A protein surface crowded with arginine and lysine is an awkward thing to grip. These long, flexible side chains carry charged tips on greasy stems, and a binder must repay the cost of pulling water away from them. That is the problem posed here by an Rrf2 family transcriptional regulator from an unclassified Candidatus Omnitrophota bacterium.

The target sequence is: MRLINKNIYYAVRSLVYIAQKQDEMTSVAELVSKLKMRRAFLRRILQVLSKRGILKSLKGKGGGFLLNTQPSKLRIIDVIRIFRGKIDIMNCLLEKDVCPHPDECVLMAKMKDIERKLYRTLKTTTIATLLKSRPRRQ

The binder is a nanobody, and it starts as: QVQLVQSGGGLVQAGGSLRLSCAASVRDFSDRDFGWYRQAPGKQRELVADILPSGSALYADSGKGRFTISRDNAKNTVYLQMNRLKPEDTAVYYCHADALGPLRPDAWGQGTQVTVSS

Predicted starting complex, target first:
Amino acid sequence: MRLINKNIYYAVRSLVYIAQKQDEMTSVAELVSKLKMRRAFLRRILQVLSKRGILKSLKGKGGGFLLNTQPSKLRIIDVIRIFRGKIDIMNCLLEKDVCPHPDECVLMAKMKDIERKLYRTLKTTTIATLLKSRPRRQ
Amino acid sequence: QVQLVQSGGGLVQAGGSLRLSCAASVRDFSDRDFGWYRQAPGKQRELVADILPSGSALYADSGKGRFTISRDNAKNTVYLQMNRLKPEDTAVYYCHADALGPLRPDAWGQGTQVTVSS
Repeated sequence: MRLINKNIYYAVRSLVYIAQKQDEMTSVAELVSKLKMRRAFLRRILQVLSKRGILKSLKGKGGGFLLNTQPSKLRIIDVIRIFRGKIDIMNCLLEKDVCPHPDECVLMAKMKDIERKLYRTLKTTTIATLLKSRPRRQ
Repeated sequence: QVQLVQSGGGLVQAGGSLRLSCAASVRDFSDRDFGWYRQAPGKQRELVADILPSGSALYADSGKGRFTISRDNAKNTVYLQMNRLKPEDTAVYYCHADALGPLRPDAWGQGTQVTVSS
């Protein structure tokens, strides 16, 4: 099971693109063109983000989406929570119940340390972080 | 809204123990990470320990080996057990609940004084 599934990946990519546009409305058609994904798929993602208060939407001609909050307040872990609900990083790293005595297992202690580091990275990486980290030229 | 009500603390002699409690009035307690911070006079507020929804904990070096953070999801309560207390641990201790998104900001408890006498 992947921590970042397709819904989460394209949600983050959509949010980054919308954040780059600042106060300018972003249409579903723009995102389809930029992200090269099916319209129905992206529309569903954007509707979820809107229902959760991340985006504002305006229907009709000239409509689209805007961020409903600052990019610096949108953490990657927040997007993951929207699409997966409860986050269980250990379940993505290890088969369930693999260690009969987890409190005494050295390998399990190392995996818990990895879980904590991943969790912290997802908490500290925001949509604003992804804007600032863009490569100059590729 | 998130409300955090702290209890515990007080005056203790060096080498003693205290248990701090933080009762959270929140929806989705089990999905939040919580932490304990402290602020000594004239110093910046600093992390003491935090705990993930999974129960995995992180400790600052100052309390590592002496302090234990835990959570009880059934009681919506977070604890900090502090053992072998030193005068340097004297500070106001705050519990903290992390945000669950941009529309649900983080929250802080009211603070509790811990004073460790030599």

Every structure and outcome here is computed, and nothing has been measured. Residues are numbered sequentially along each chain, without an antibody numbering scheme. Mutations are always in the nanobody, and each variant is compared with the parent, the best design so far. The first parent has no reliably modelled position on the target.

What does changing aspartate 33 to asparagine in CDR1, with serine 54 to glycine in CDR2, do to predicted affinity?

Result: It lowers it. Neither design settles convincingly on the target, so there are no contacts to explain the drop. The parent stays.

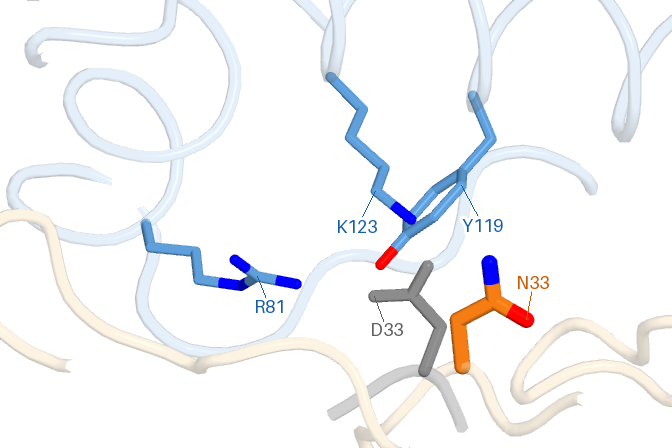
Aspartate 33 to asparagine near target Arg81, Tyr119 and Lys123, with the old side chain gray, the new one orange and target residues blue. These views use one predicted model apiece and draw its polar contacts as dashes; some don't hold up in repeat predictions, and the text doesn't count them.

Does aspartate 31 to asparagine in CDR1, with leucine 58 to alanine in CDR2, reduce predicted binding?

Result: No, it increases it. A credible pose appears, with Asn31 grazing the target's Arg81, Gly85 and Lys86, and Ala58 resting against its Arg116. The smaller alanine may let CDR2 approach more closely, but either mutation could be responsible. Both are carried forward.

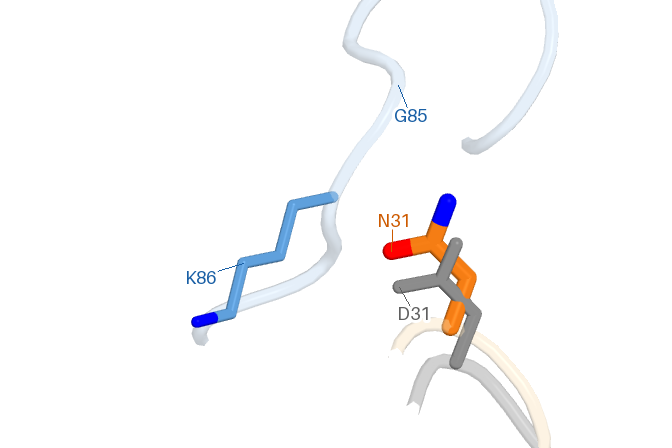
Aspartate 31 to asparagine, with target Gly85 and Lys86.

Is a variant with glycine 101 to asparagine and leucine 103 to valine, both in CDR3, a stronger binder?

Result: No, it is predicted to be weaker. Gly101 makes a backbone hydrogen bond to the target's Asp78, whereas Asn101 merely leans on that residue, as Pro102 now does too. Val103 keeps leucine's contact with target Gly53. The lost bond is a plausible cause, though the shorter valine may contribute. Neither is kept.

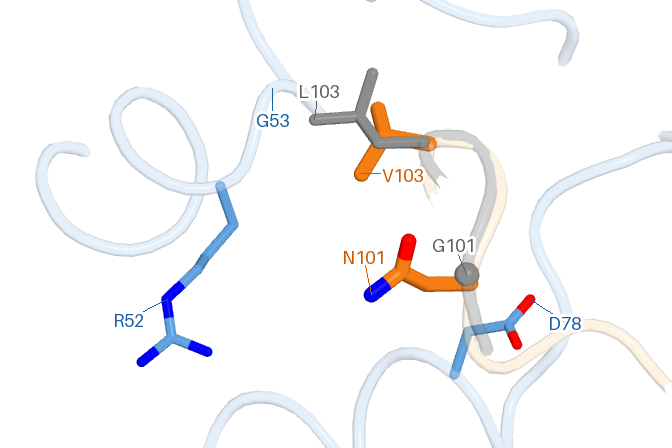
Glycine 101 to asparagine and leucine 103 to valine, with target Arg52, Gly53 and Asp78.

Would serine 56 to asparagine, in CDR2, be preferred over the parent?

Result: Yes, it is modelled to bind better. Ser56 offers only a backbone hydrogen bond to the target's Arg116. Asn56 keeps it, lies against Arg116, and adds hydrogen bonds to Glu115, Arg116 and the backbone of Lys112. An amide can both donate and accept, which likely suits this mixed-charge patch. Although the binder's Asp33 loses a salt bridge to target Arg81, this becomes the parent.

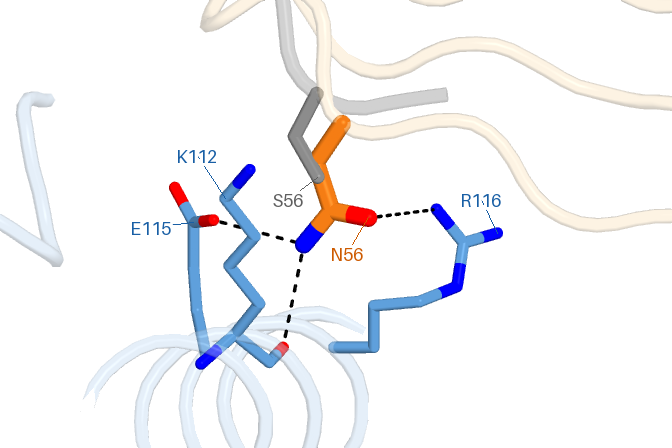
Serine 56 to asparagine, with target Lys112, Glu115 and Arg116.

What happens to predicted affinity with aspartate 33 to asparagine plus leucine 52 to tryptophan in CDR2?

Result: It falls sharply. In the parent, Asp33 touches and hydrogen-bonds to the target's Tyr119 and forms a salt bridge with Lys123, while Leu52 nestles against Glu115, Arg116 and Tyr119. The variant has no dependable pose at all. Lost charge, added bulk or both could be to blame, and both mutations are dropped.

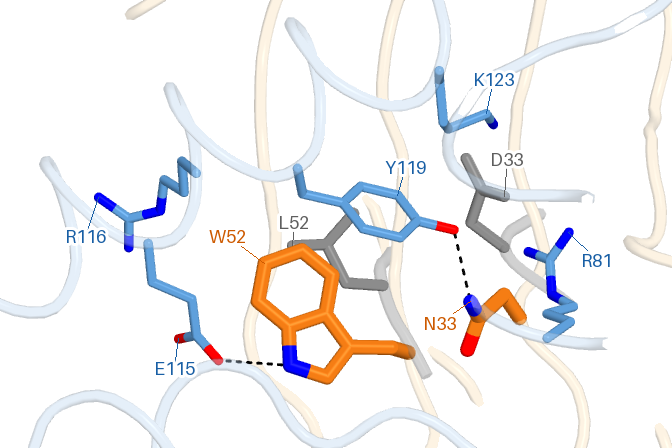
Leucine 52 to tryptophan and aspartate 33 to asparagine, with target Arg81, Glu115, Arg116, Tyr119 and Lys123.

Does leucine 52 to isoleucine, with leucine 103 to phenylalanine, weaken modelled binding?

Result: No, it strengthens it. Ile52 touches the same target residues as leucine, while the larger Phe103 extends beyond target Gly53 to Thr69. Elsewhere, Asn31 settles against target Arg81 and Pro102 against Lys73, though Asn56 gives up its side-chain hydrogen bond to Arg116. Broader packing may explain the gain, but the credit is shared. This is the new parent.

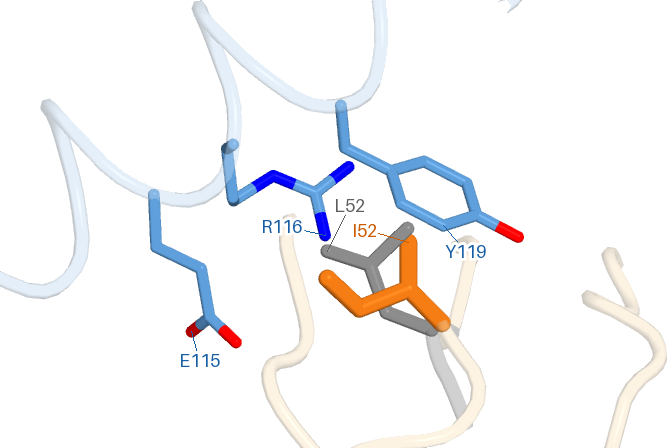
Leucine 52 to isoleucine, with target Glu115, Arg116 and Tyr119.

Does proline 53 to arginine, in CDR2, make a stronger binder?

Result: No, it is predicted to be much weaker. Pro53 sits against the target's Tyr119. Arg53 instead reaches Ile87, touching it and hydrogen-bonding to its backbone, and Asn31 leaves target Arg81. The new bond apparently cannot replace a compact, rigid ring beside the tyrosine. Proline stays.

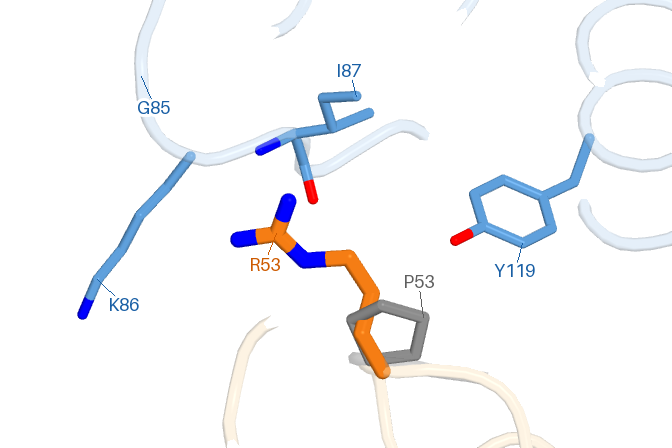
Proline 53 to arginine, with target Gly85, Lys86, Ile87 and Tyr119.

Would aspartate 33 to asparagine alone be favored over the parent?

Result: No, the parent is expected to bind better. Asn33 still touches the target's Tyr119 but loses the hydrogen bond to it and the salt bridge to Lys123, while Asn31 slips off target Arg81. Since the two side chains are nearly the same size, the charge is probably what matters. Aspartate stays.

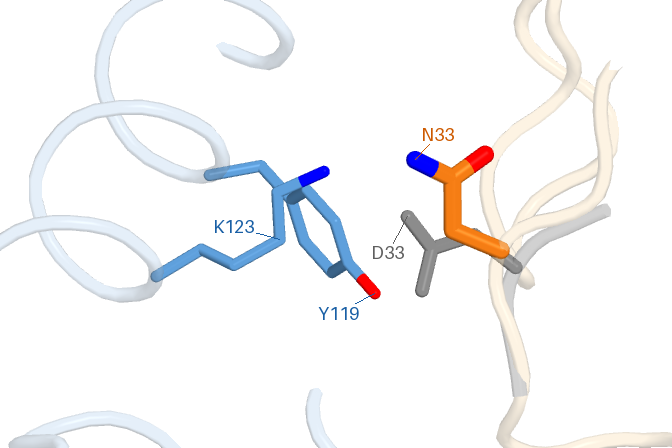
Aspartate 33 to asparagine, with target Tyr119 and Lys123.

How does predicted affinity respond to aspartate 33 to tryptophan, with aspartate 98 to asparagine in CDR3?

Result: It drops steeply. Trp33 spreads over the target's Tyr119, Arg120 and Lys123 without aspartate's polar bonds. Asp98 forms salt bridges to target Arg75 and Lys123, whereas Asn98 only touches Lys123. That lysine loses both acidic partners, which extra packing seems unable to offset. Neither mutation is kept.

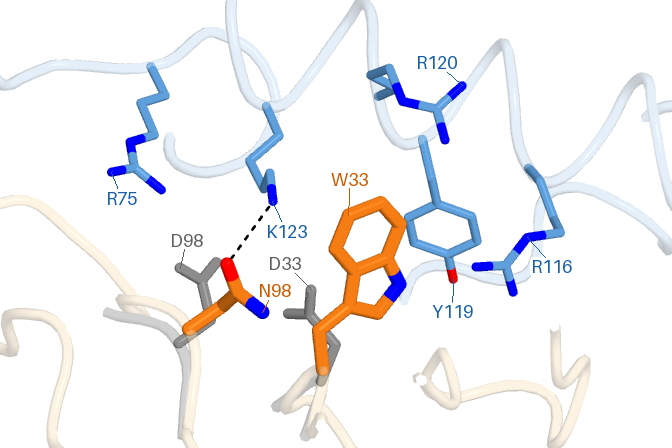
Aspartate 33 to tryptophan and aspartate 98 to asparagine, with target Arg75, Arg116, Tyr119, Arg120 and Lys123.

Does phenylalanine 103 to isoleucine reduce computed binding?

Result: Yes, it reduces it. Ile103 still meets the target's Gly53 but no longer reaches Thr69, and Asn31 loses target Arg81. Being hydrophobic seems insufficient here without the ring's reach, so the parent keeps phenylalanine.

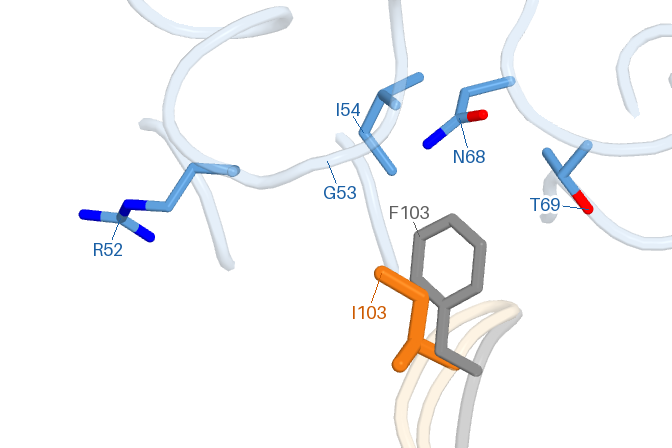
Phenylalanine 103 to isoleucine, with target Arg52, Gly53, Ile54, Asn68 and Thr69.

Is the aspartate 33 to proline variant a tighter binder?

Result: No, it is modelled as weaker. Pro33 stays against the target's Tyr119 but can neither hydrogen-bond to it nor pair with Lys123, and Asn31 again loses target Arg81. This fits a need for the carboxylate, and the parent stands.

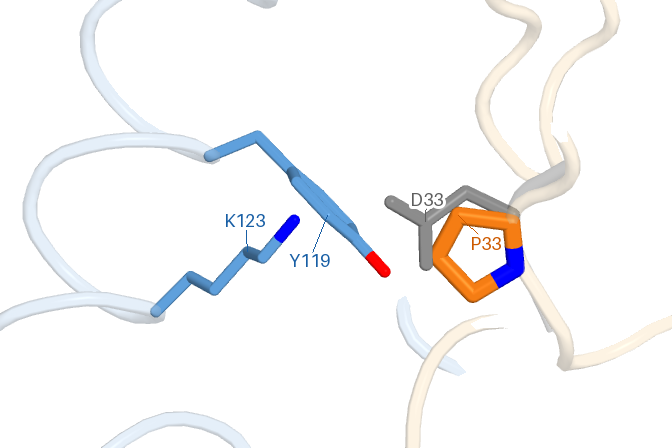
Aspartate 33 to proline, with target Tyr119 and Lys123.

Would asparagine 56 to serine be preferred for engaging the target?

Result: No, the prediction favors the parent. Ser56 retains the packing and backbone hydrogen bond with the target's Arg116, but loses the bonds to Glu115 and the Lys112 backbone. Serine is probably too short to span them, so asparagine remains.

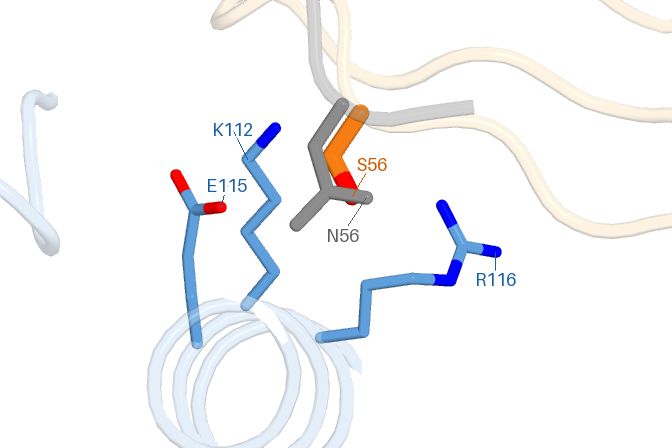
Asparagine 56 to serine, with target Lys112, Glu115 and Arg116.

What do aspartate 98 to glutamate and arginine 104 to glutamate, both in CDR3, do to predicted affinity?

Result: They leave it about the same. Glu98 preserves the salt bridges to the target's Arg75 and Lys123, and neither residue at 104 makes a lasting target contact. Phe103 gains target Ile54, while Asn31 loses Arg81 and Gly101 loses its bond to Asp78. Position 98 seems to accept either acid, but without a gain the parent stays.

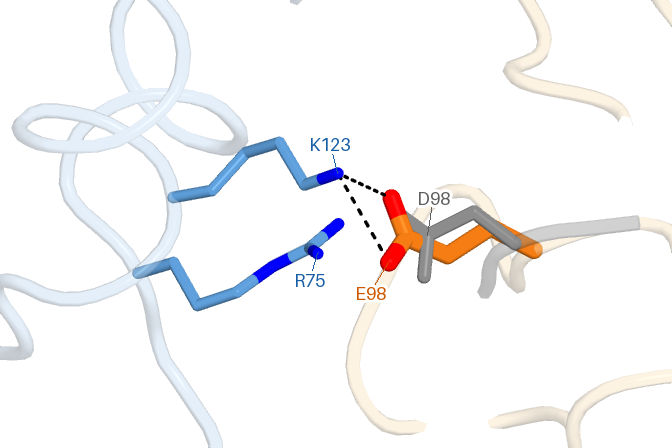
Aspartate 98 to glutamate, with target Arg75 and Lys123.

Does proline 102 to glutamine, in CDR3, cost predicted binding?

Result: Yes, it does. Pro102 tucks against the target's Ile54, Thr69, Lys73 and Leu74. Gln102 adds a hydrogen bond to Thr69 but abandons the greasy Ile54 and Leu74. Asp98 also loses its bridge to target Arg75, and Phe103 its contact with Thr69, suggesting that proline helps shape the loop. It is retained.

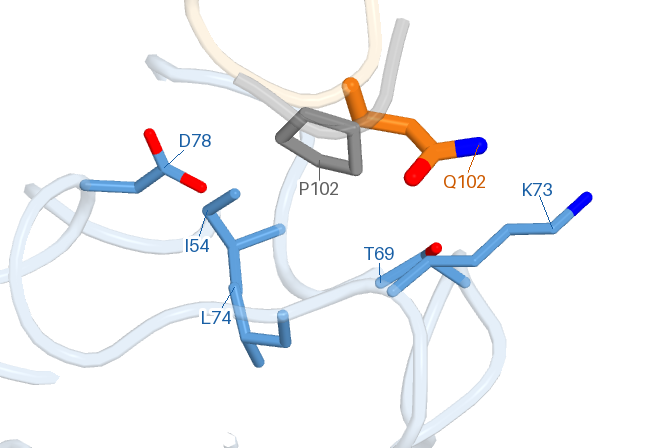
Proline 102 to glutamine, with target Ile54, Thr69, Lys73, Leu74 and Asp78.

Is a variant combining aspartate 33 to proline and proline 53 to arginine a stronger binder?

Result: No, it is expected to be far weaker. Pro33 keeps only its packing on the target's Tyr119. Arg53 leaves that tyrosine and forms a salt bridge with Asp88, but presses against the like-charged Lys86, and Asn31 loses target Arg81. Each mutation is unfavorable alone, and pairing them brings no rescue. The parent stays.

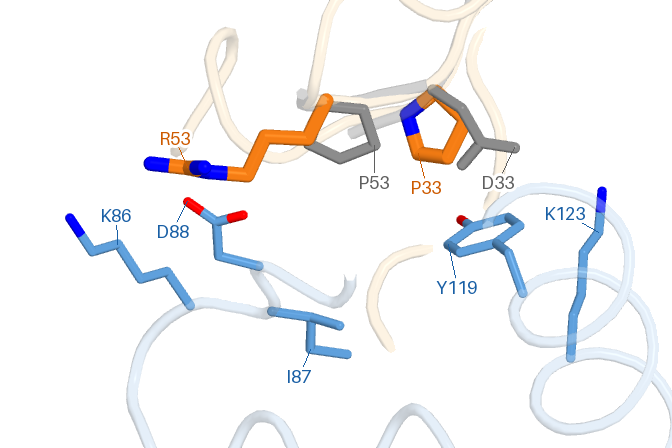
Proline 53 to arginine and aspartate 33 to proline, with target Lys86, Ile87, Asp88, Tyr119 and Lys123.

The best design overall carries aspartate 31 to asparagine, leucine 52 to isoleucine, serine 56 to asparagine, leucine 58 to alanine and leucine 103 to phenylalanine. It is predicted to bind far better than the start, with moderate confidence in the modelled interface.

Its sequence is: QVQLVQSGGGLVQAGGSLRLSCAASVRDFSNRDFGWYRQAPGKQRELVADIIPSGNAAYADSGKGRFTISRDNAKNTVYLQMNRLKPEDTAVYYCHADALGPFRPDAWGQGTQVTVSS

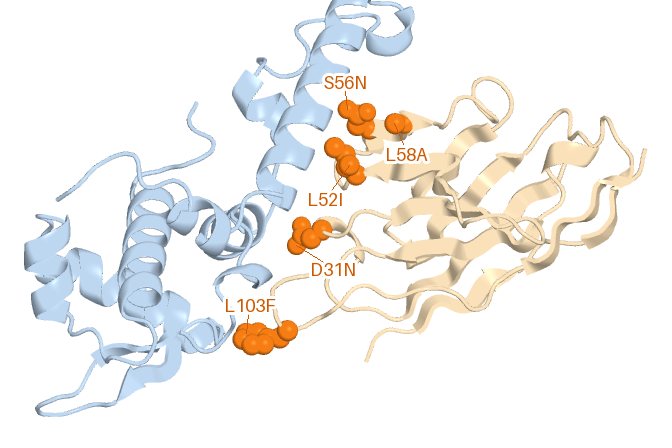
The final complex, with the target pale blue, the nanobody pale orange and side chains that differ from the start as orange spheres.

For this target, the predictions favor acids placed against its basic residues: aspartate at binder position 33 for Tyr119 and Lys123, and an acid at 98 for Arg75 and Lys123. The binder's Asp50 also pairs with target Arg116, though it is never varied.

Along the target helix from Lys112 to Tyr119, they favor compact packing from Ile52, Pro53 and Ala58, with hydrogen bonds from Ser54 and the amide of Asn56. In CDR3, they favor Gly101 beside target Asp78, Pro102 against Ile54 and Leu74, and an aromatic ring at 103 reaching Thr69. Support for Asn31, Ile52, Ala58 and Gly101 comes only from paired mutations.

They argue against removing either key acid, putting arginine at 53, shrinking 56 or 103, or swapping proline 102 for glutamine. Tryptophan at 33 or 52 is also suspect, although neither is tried alone. On this surface, a new hydrogen bond or salt bridge is predicted to be a poor trade when it displaces a well-seated proline.